Researcher: The target is a rhodanese-like domain-containing protein from Bacillota, possibly just one domain of it: MNYEVTIEQVLQLSNAIIIDIRSKYKYSLGHIPGAKHVLVDDLLDEPAEHLNYNDTYYLYCEYGAISNRVATTLSRLGYHTYSVKDGYYAYLEHESMI

The starting binder is a nanobody, numbered sequentially along its chain: QVQLVETGGGLVQAGGSLRLSCAASGRTIRHDSIAWFRQAPGTEREFVALISWRGSIKYADSVKGRFVISRDNDKNMAYLQMNSLKSEDTAIYYCGANLLGEGEDTYPPENYDYWGQGTQVTVSS

Here is the predicted structure of the unmutated complex.
Amino acid sequence: MNYEVTIEQVLQLSNAIIIDIRSKYKYSLGHIPGAKHVLVDDLLDEPAEHLNYNDTYYLYCEYGAISNRVATTLSRLGYHTYSVKDGYYAYLEHESMI
Amino acid sequence: QVQLVETGGGLVQAGGSLRLSCAASGRTIRHDSIAWFRQAPGTEREFVALISWRGSIKYADSVKGRFVISRDNDKNMAYLQMNSLKSEDTAIYYCGANLLGEGEDTYPPENYDYWGQGTQVTVSS
């Protein structure tokens, strides 16, 4: 319920800051265009090295469950973080319709 | 992907001690809550102990004061020291991992993302 958005909502934003928290290997095989890669452990260890309180971030993992927990945790620390529902899988499904 | 392997099980006399280890690989566990569950034949998998990713610890009432859970994130390991063992402690012991697991959400076994294959502990009288 908390901080979830759909892939369609994210792709309609002109300047969304998208973070891929999957492995570096999966990111190299394919990622949402414009997404930055940040390892989940680095993001959780040092959020201030990667995030600003004034910006909004859209996090995704492969299927959405991990990014939902991460976005919720970071939001409790005061960051503006959302999870992309159904993750990279949702992006691939969206692209298959075009 | 986290893989978990339990070791340290075996046969021990009542009143004895065992130390179980849970070795993780594939990713560090420093942001995972780690729990031990156990299952005896004909029973459901039962919560034993938890050490959260932030270091808080919970025990089942049946093991409180006898078992000690710990972790070593540098070695990617978690441990269960089992003292004053009783015959009712006989079971297969499993470690499970739950990224950012907190509070009461850590009791149900279905909330754990990864499991080891288990190690048998048998306590003889």
């Amino acid at each position: 319920m908390n901080y979830e958005v759909t892939i369609e909502q994210v792709l309609q934003l002109s300047n969304a800051i998208i973070i891929d928290i999957r492995s570096k290997y999966k990111y190299s095989l394919g990622h949402i265009p414009g997404a930055k890669h940040v390892l989940v452990d680095d993001l959780l260890d040092e959020p201030a090295e990667h995030l600003n309180y004034n910006d909004t971030y859209y996090l995704y993992c492969e299927y959405g469950a991990i990014s939902n927990r991460v976005a919720t945790t970071l939001s409790r620390l005061g960051y503006h973080t959302y999870s992309v529902k159904d993750g990279y899988y949702a992006y691939l499904e969206h692209e298959s319709m075009i | 992907q986290v893989q978990l392997v339990e070791t340290g099980g075996g046969l021990v006399q009542a009143g004895g001690s065992l130390r179980l280890s849970c070795a993780a690989s594939g990713r560090t566990i420093r942001h995972d809550s780690i729990a031990w569950f156990r299952q005896a034949p004909g029973t459901e998998r039962e919560f034993v102990a938890l050490i959260s990713w932030r270091g808080s610890i919970k025990y089942a009432d049946s093991v409180k004061g006898r078992f000690v859970i710990s972790r070593d994130n540098d070695k990617n390991m978690a441990y269960l020291q089992m003292n004053s063992l009783k015959s009712e402690d006989t079971a297969i012991y499993y470690c499970g991992a739950n990224l950012l697991g907190e509070g009461e959400d850590t009791y149900p076994p279905e909330n754990y993302d990864y499991w080891g294959q288990g190690t048998q502990v048998t306590v003889s009288s």

Modeller: All structures and effects on binding here are computed estimates, with no experimental test behind them.

Researcher: The first round changes the binder's arginine 30 to lysine, in CDR1. How does it fare?

Modeller: It ranks about level, so the starting design remains the incumbent. Arg30 packs against the target's Asp41 and forms a salt bridge with Asp45. Lysine gives up the packing but keeps the bridge, which suggests the charge matters more.

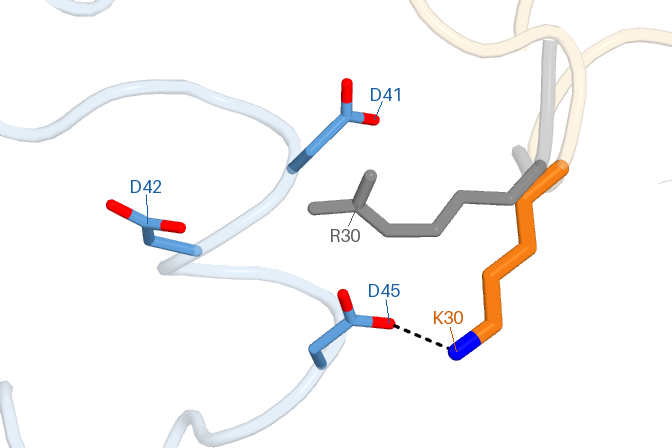
Arginine 30 to lysine near target Asp41, Asp42 and Asp45, with the old side chain gray, the new one orange and target residues blue. Each close-up shows one of several predicted models, with close polar atoms joined by dashes; the text goes by what most predictions agree on, which may be fewer bonds.

Researcher: What about aspartate 113 to isoleucine, in CDR3?

Modeller: That is inferior by the score. Asp113 forms a salt bridge with the target's Arg69, which isoleucine cannot do, and the variant has no reliably predicted binding position.

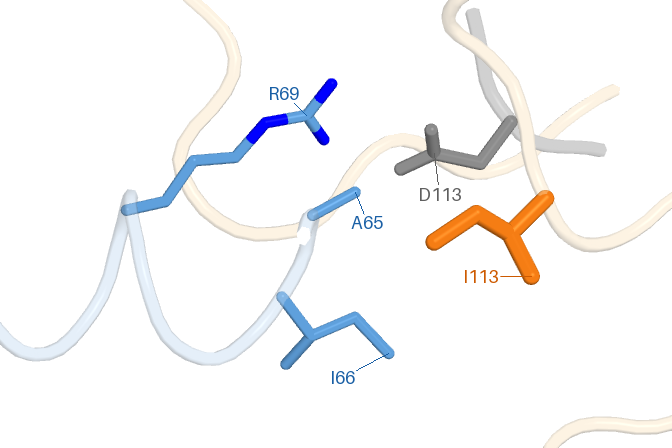
Aspartate 113 to isoleucine near target Ala65, Ile66 and Arg69.

Researcher: And lysine 58 to asparagine, in CDR2?

Modeller: The ranking is essentially unchanged, and the incumbent stays. Neither residue touches the target consistently, so this charge appears dispensable.

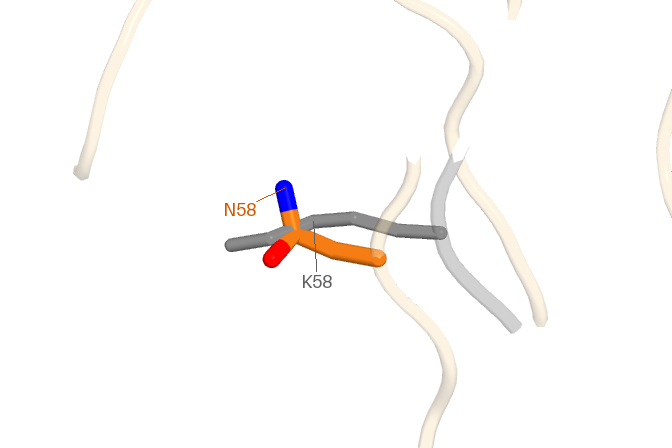
Lysine 58 to asparagine, with no target residue close enough to draw.

Researcher: Back in CDR1, what does arginine 30 to threonine do?

Modeller: It underperforms in silico, and its placement on the target is uncertain. Short, neutral threonine cannot reproduce the salt bridge to the target's Asp45 that both arginine and lysine make.

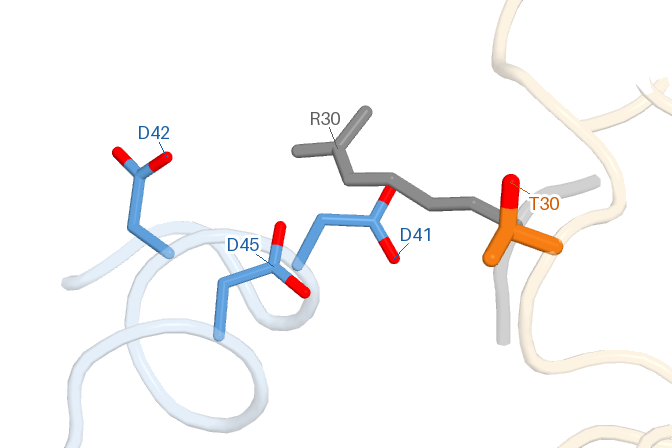
Arginine 30 to threonine near target Asp41, Asp42 and Asp45.

Researcher: Next is asparagine 98 to isoleucine, in CDR3.

Modeller: It ranks higher and becomes the incumbent. Asn98 only grazes the target's Arg69, whereas Ile98 packs against it. Arginine has a hydrocarbon stretch beneath its charged tip, which probably makes a nonpolar neighbor useful.

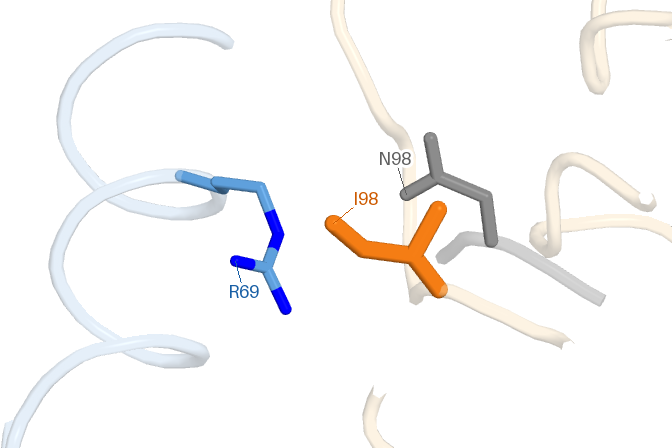
Asparagine 98 to isoleucine beside target Arg69.

Researcher: With Ile98 in place, how does leucine 100 to asparagine do in the same loop?

Modeller: It roughly ties and is not carried forward. Leu100 rests against the target's Leu44, Arg69 and Val70. The variant docks differently, with Asn100 hydrogen bonding to the target backbone at Ile21, Arg22, Val38 and Val40, and packing against Ile21, Leu39 and Val40. The tie therefore says little about whether asparagine suits leucine's site.

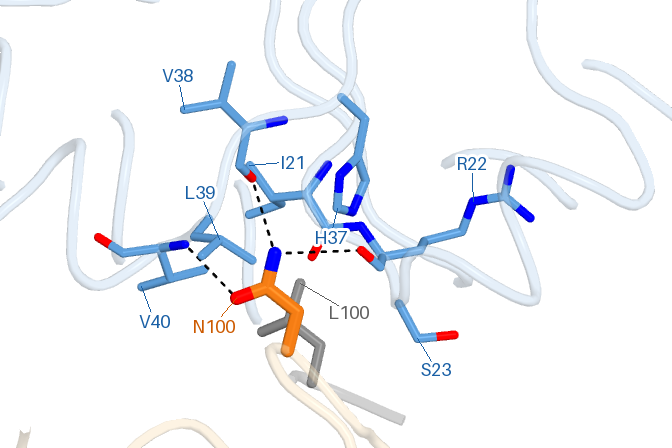
Leucine 100 to asparagine near target Ile21, Arg22, Val38, Leu39 and Val40, with the old binder laid onto the new pose.

Researcher: What happens with arginine 30 to tyrosine?

Modeller: The design ranks lower. Arg30 pairs with the target's Asp45, while the tyrosine variant yields no dependable arrangement. Tyrosine has length and a hydrogen bond donor, so the missing positive charge is the likely problem, as with threonine.

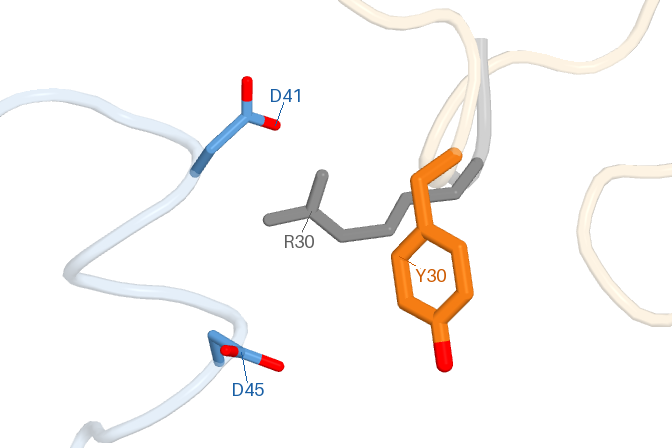
Arginine 30 to tyrosine near target Asp41 and Asp45.

Researcher: And threonine 28 to serine, also in CDR1?

Modeller: The two are comparable by the score, so Thr28 stays. Both merely brush the target's Asp41, and threonine's extra methyl group seems to contribute little.

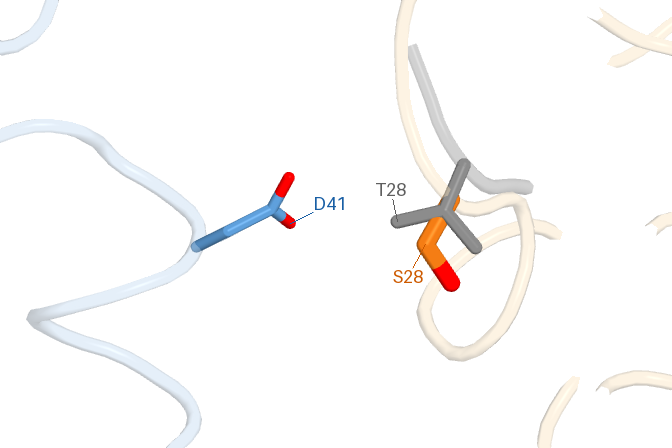
Threonine 28 to serine near target Asp41.

Researcher: How about leucine 99 to glutamate, in CDR3?

Modeller: It ranks far lower, with no trustworthy docking. Leu99 packs against the target's Ile66 and makes a backbone hydrogen bond with Arg69. Despite that nearby positive charge, glutamate probably pays heavily for shedding water in largely nonpolar surroundings.

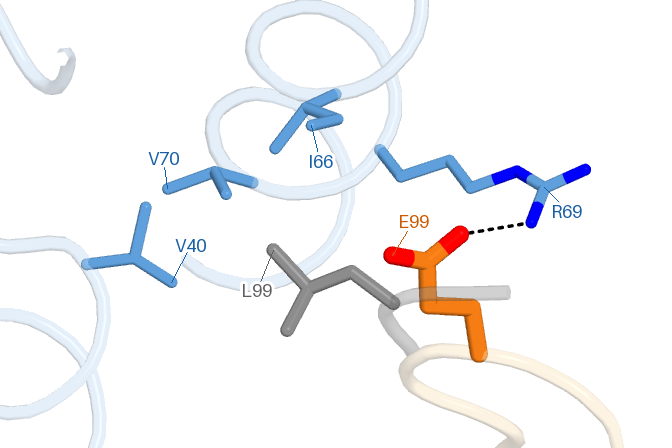
Leucine 99 to glutamate near target Val40, Ile66, Arg69 and Val70.

Researcher: What comes of tryptophan 53 to tyrosine, in CDR2?

Modeller: It outperforms the incumbent in silico and replaces it. Neither ring holds a lasting contact with the target, so the contacts leave this gain unexplained.

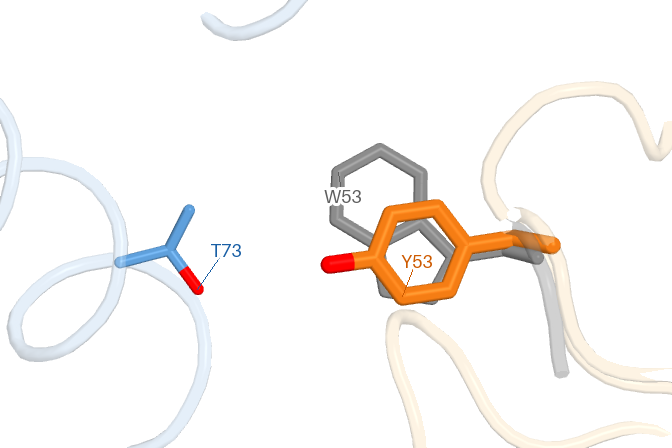
Tryptophan 53 to tyrosine, shown with target Thr73.

Researcher: This round repeats leucine 100 to asparagine, now alongside both Ile98 and Tyr53.

Modeller: This time it is far inferior by the score. The incumbent's Leu100 nestles among the target's Leu44, Arg69, Val70 and Thr73, and the variant finds no convincing position. A small polar amide probably suits this greasy patch poorly, and the earlier tie came with a different docking.

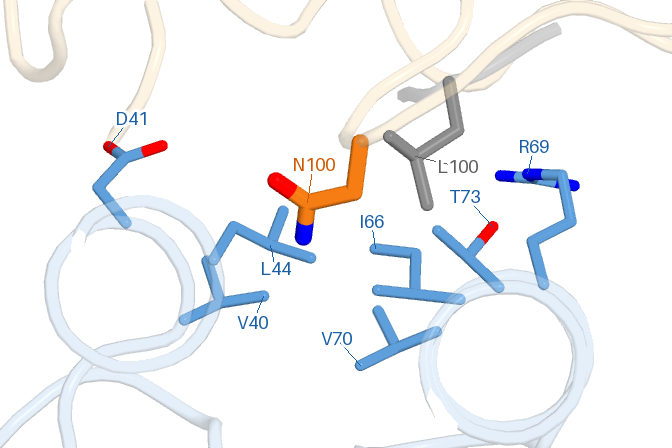
Leucine 100 to asparagine near target Leu44, Arg69, Val70 and Thr73, with the variant laid onto the earlier design's pose.

Researcher: What about arginine 27 to isoleucine, in CDR1?

Modeller: It underperforms by a wide margin in silico. Arg27 forms a salt bridge with the target's Asp41. Isoleucine offers that carboxylate no partner, which may be why the complex cannot be modelled with confidence.

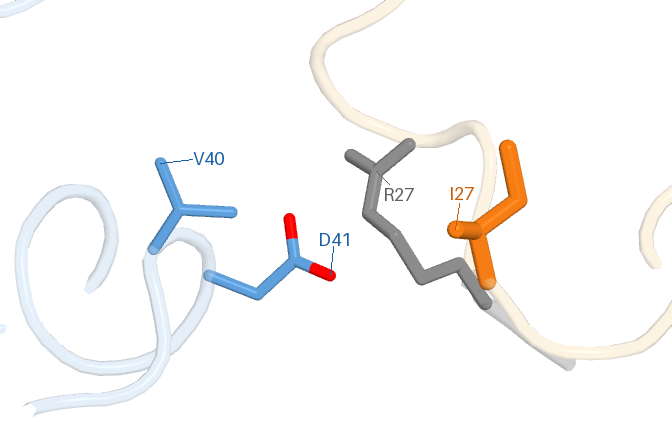
Arginine 27 to isoleucine near target Val40 and Asp41, with the variant laid onto the earlier design's pose.

Researcher: And leucine 99 to tryptophan?

Modeller: That ranks lower. In this incumbent, Leu99's only steady contact is the backbone hydrogen bond with the target's Arg69. Tryptophan keeps it and packs against Val40, Leu44, Ile66, Arg69 and Val70. However, the binder's Ile98 loses its contact with Arg69, Leu100 leaves Thr73, and Arg30 replaces Arg27 in the salt bridge to Asp41. The large ring seems to win its contacts at its neighbors' expense.

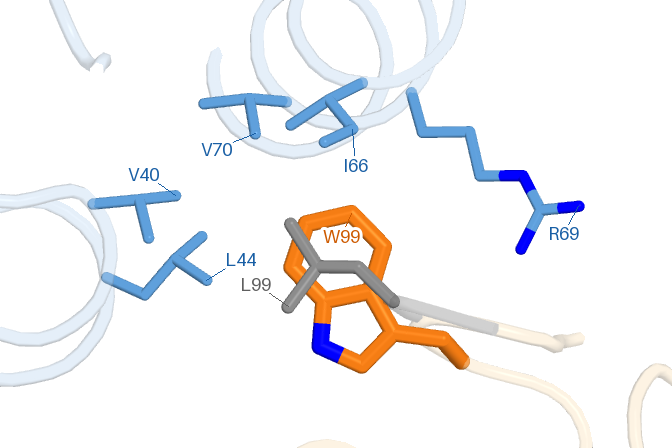
Leucine 99 to tryptophan among target Val40, Leu44, Ile66, Arg69 and Val70.

Researcher: One position along, how does leucine 100 to tryptophan compare?

Modeller: It is much inferior by the score, and its binding position is unresolved. Tryptophan is hydrophobic, but its rigid double ring may not fit where leucine sits among the target's Leu44, Arg69, Val70 and Thr73.

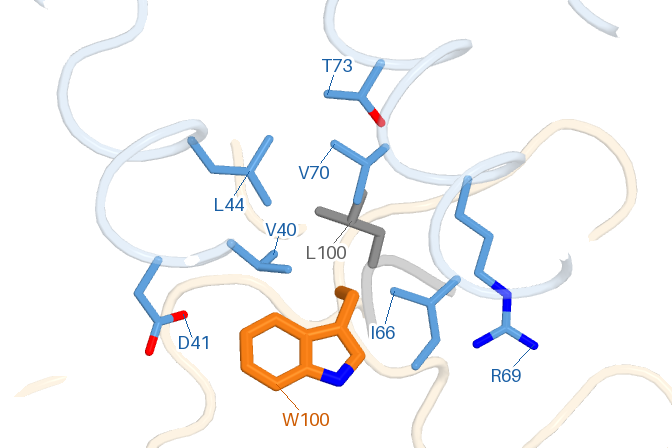
Leucine 100 to tryptophan near target Leu44, Arg69, Val70 and Thr73.

Researcher: What does leucine 99 to isoleucine give?

Modeller: It ranks far higher and is the new incumbent. Ile99 keeps the backbone hydrogen bond with the target's Arg69 and packs against Ile66, as leucine did in earlier designs but no longer does. The binder's His31 loses a hydrogen bond to the target's Asp41. Branching closer to the backbone may fit this surface better without tryptophan's bulk, though the contacts only partly explain so large a gain.

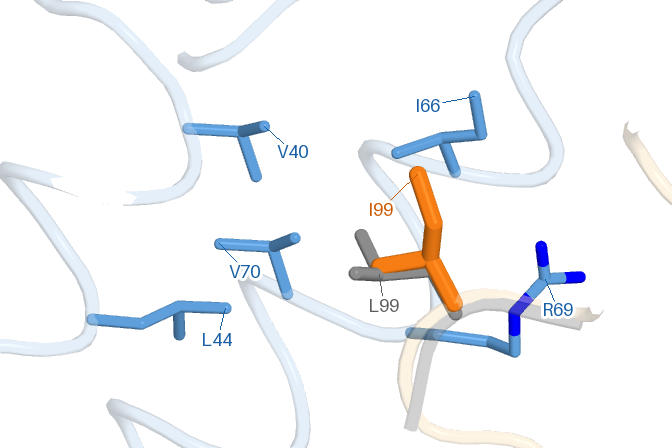
Leucine 99 to isoleucine near target Val40, Leu44, Ile66, Arg69 and Val70.

Researcher: Building on Ile99, what about aspartate 113 to glycine?

Modeller: It underperforms heavily in silico. Asp113 now packs against the target's Ile66 as well as pairing with Arg69. Glycine keeps neither contact, and the binder's Leu100 also loses touch with Thr73. Together with isoleucine's result here, this points to a need for the negative charge.

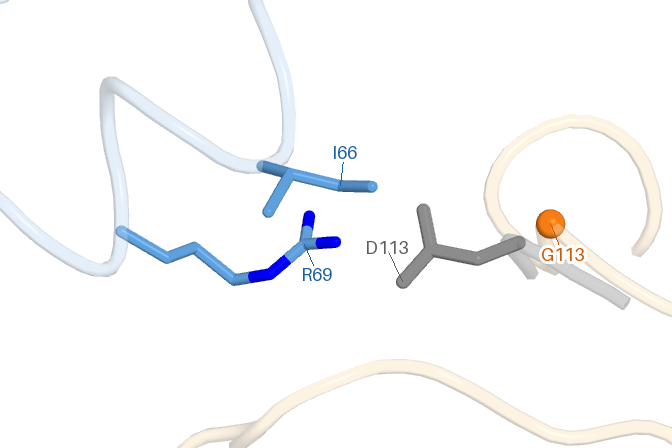
Aspartate 113 to glycine near target Ile66 and Arg69.

Researcher: And leucine 100 to tyrosine?

Modeller: It ranks much lower. Tyr100 retains leucine's packing against the target's Leu44 and Thr73 but loses Arg69 and Val70. A flat ring apparently matches this patch less well than a branched aliphatic side chain.

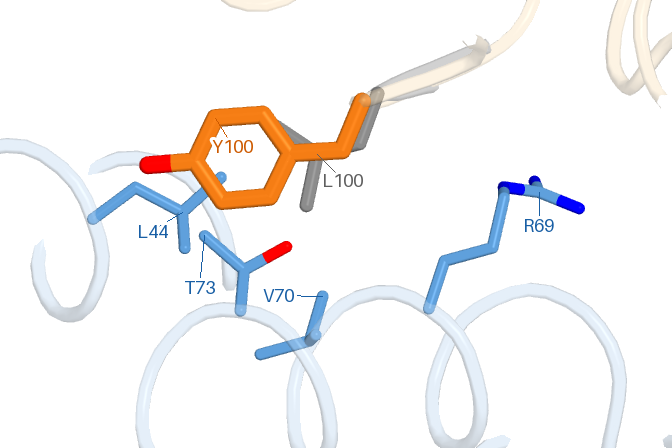
Leucine 100 to tyrosine near target Leu44, Arg69, Val70 and Thr73.

Researcher: Which design comes out best overall?

Modeller: The one combining tryptophan 53 to tyrosine, asparagine 98 to isoleucine and leucine 99 to isoleucine. It is far superior to the start by the score, and its interface is predicted with confidence.

Its sequence is: QVQLVETGGGLVQAGGSLRLSCAASGRTIRHDSIAWFRQAPGTEREFVALISYRGSIKYADSVKGRFVISRDNDKNMAYLQMNSLKSEDTAIYYCGAIILGEGEDTYPPENYDYWGQGTQVTVSS

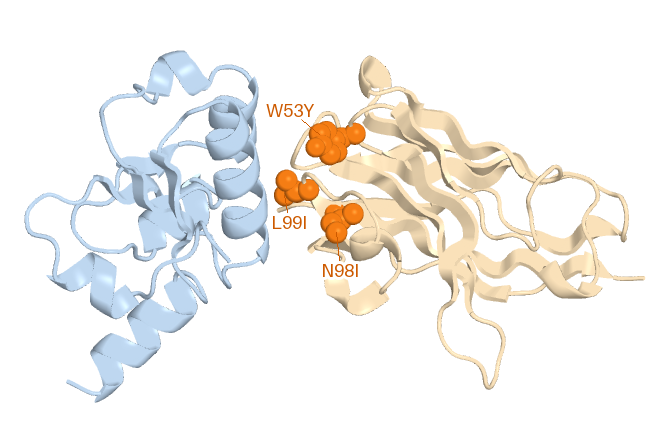
The whole final complex, with the target pale blue, the binder pale orange and side chains that differ from the start as orange spheres.

Researcher: So what does this target want from a binder?

Modeller: The predictions favor aliphatic packing on its helices, flanked by complementary charges. In CDR1, they favor positive side chains facing the target's aspartates: Arg27 for Asp41, and arginine or lysine at 30 for Asp45. In CDR3, they favor Ile98 against the target's Arg69, Ile99 against Ile66, and Leu100 among Leu44, Arg69, Val70 and Thr73, with Asp113 supplying a negative partner for Arg69.

The binder's His31 also contacts the target's Asp41, Leu44 and Asp45, and its Glu102 pairs with Arg76, but no round varies either. Tyr53 is preferred to tryptophan for no evident reason, while the substitutions at 28 and 58 make little difference.

The predictions argue against neutral replacements at binder positions 27, 30 and 113, glutamate at 99, asparagine at 100, and bulky aromatic rings at either 99 or 100.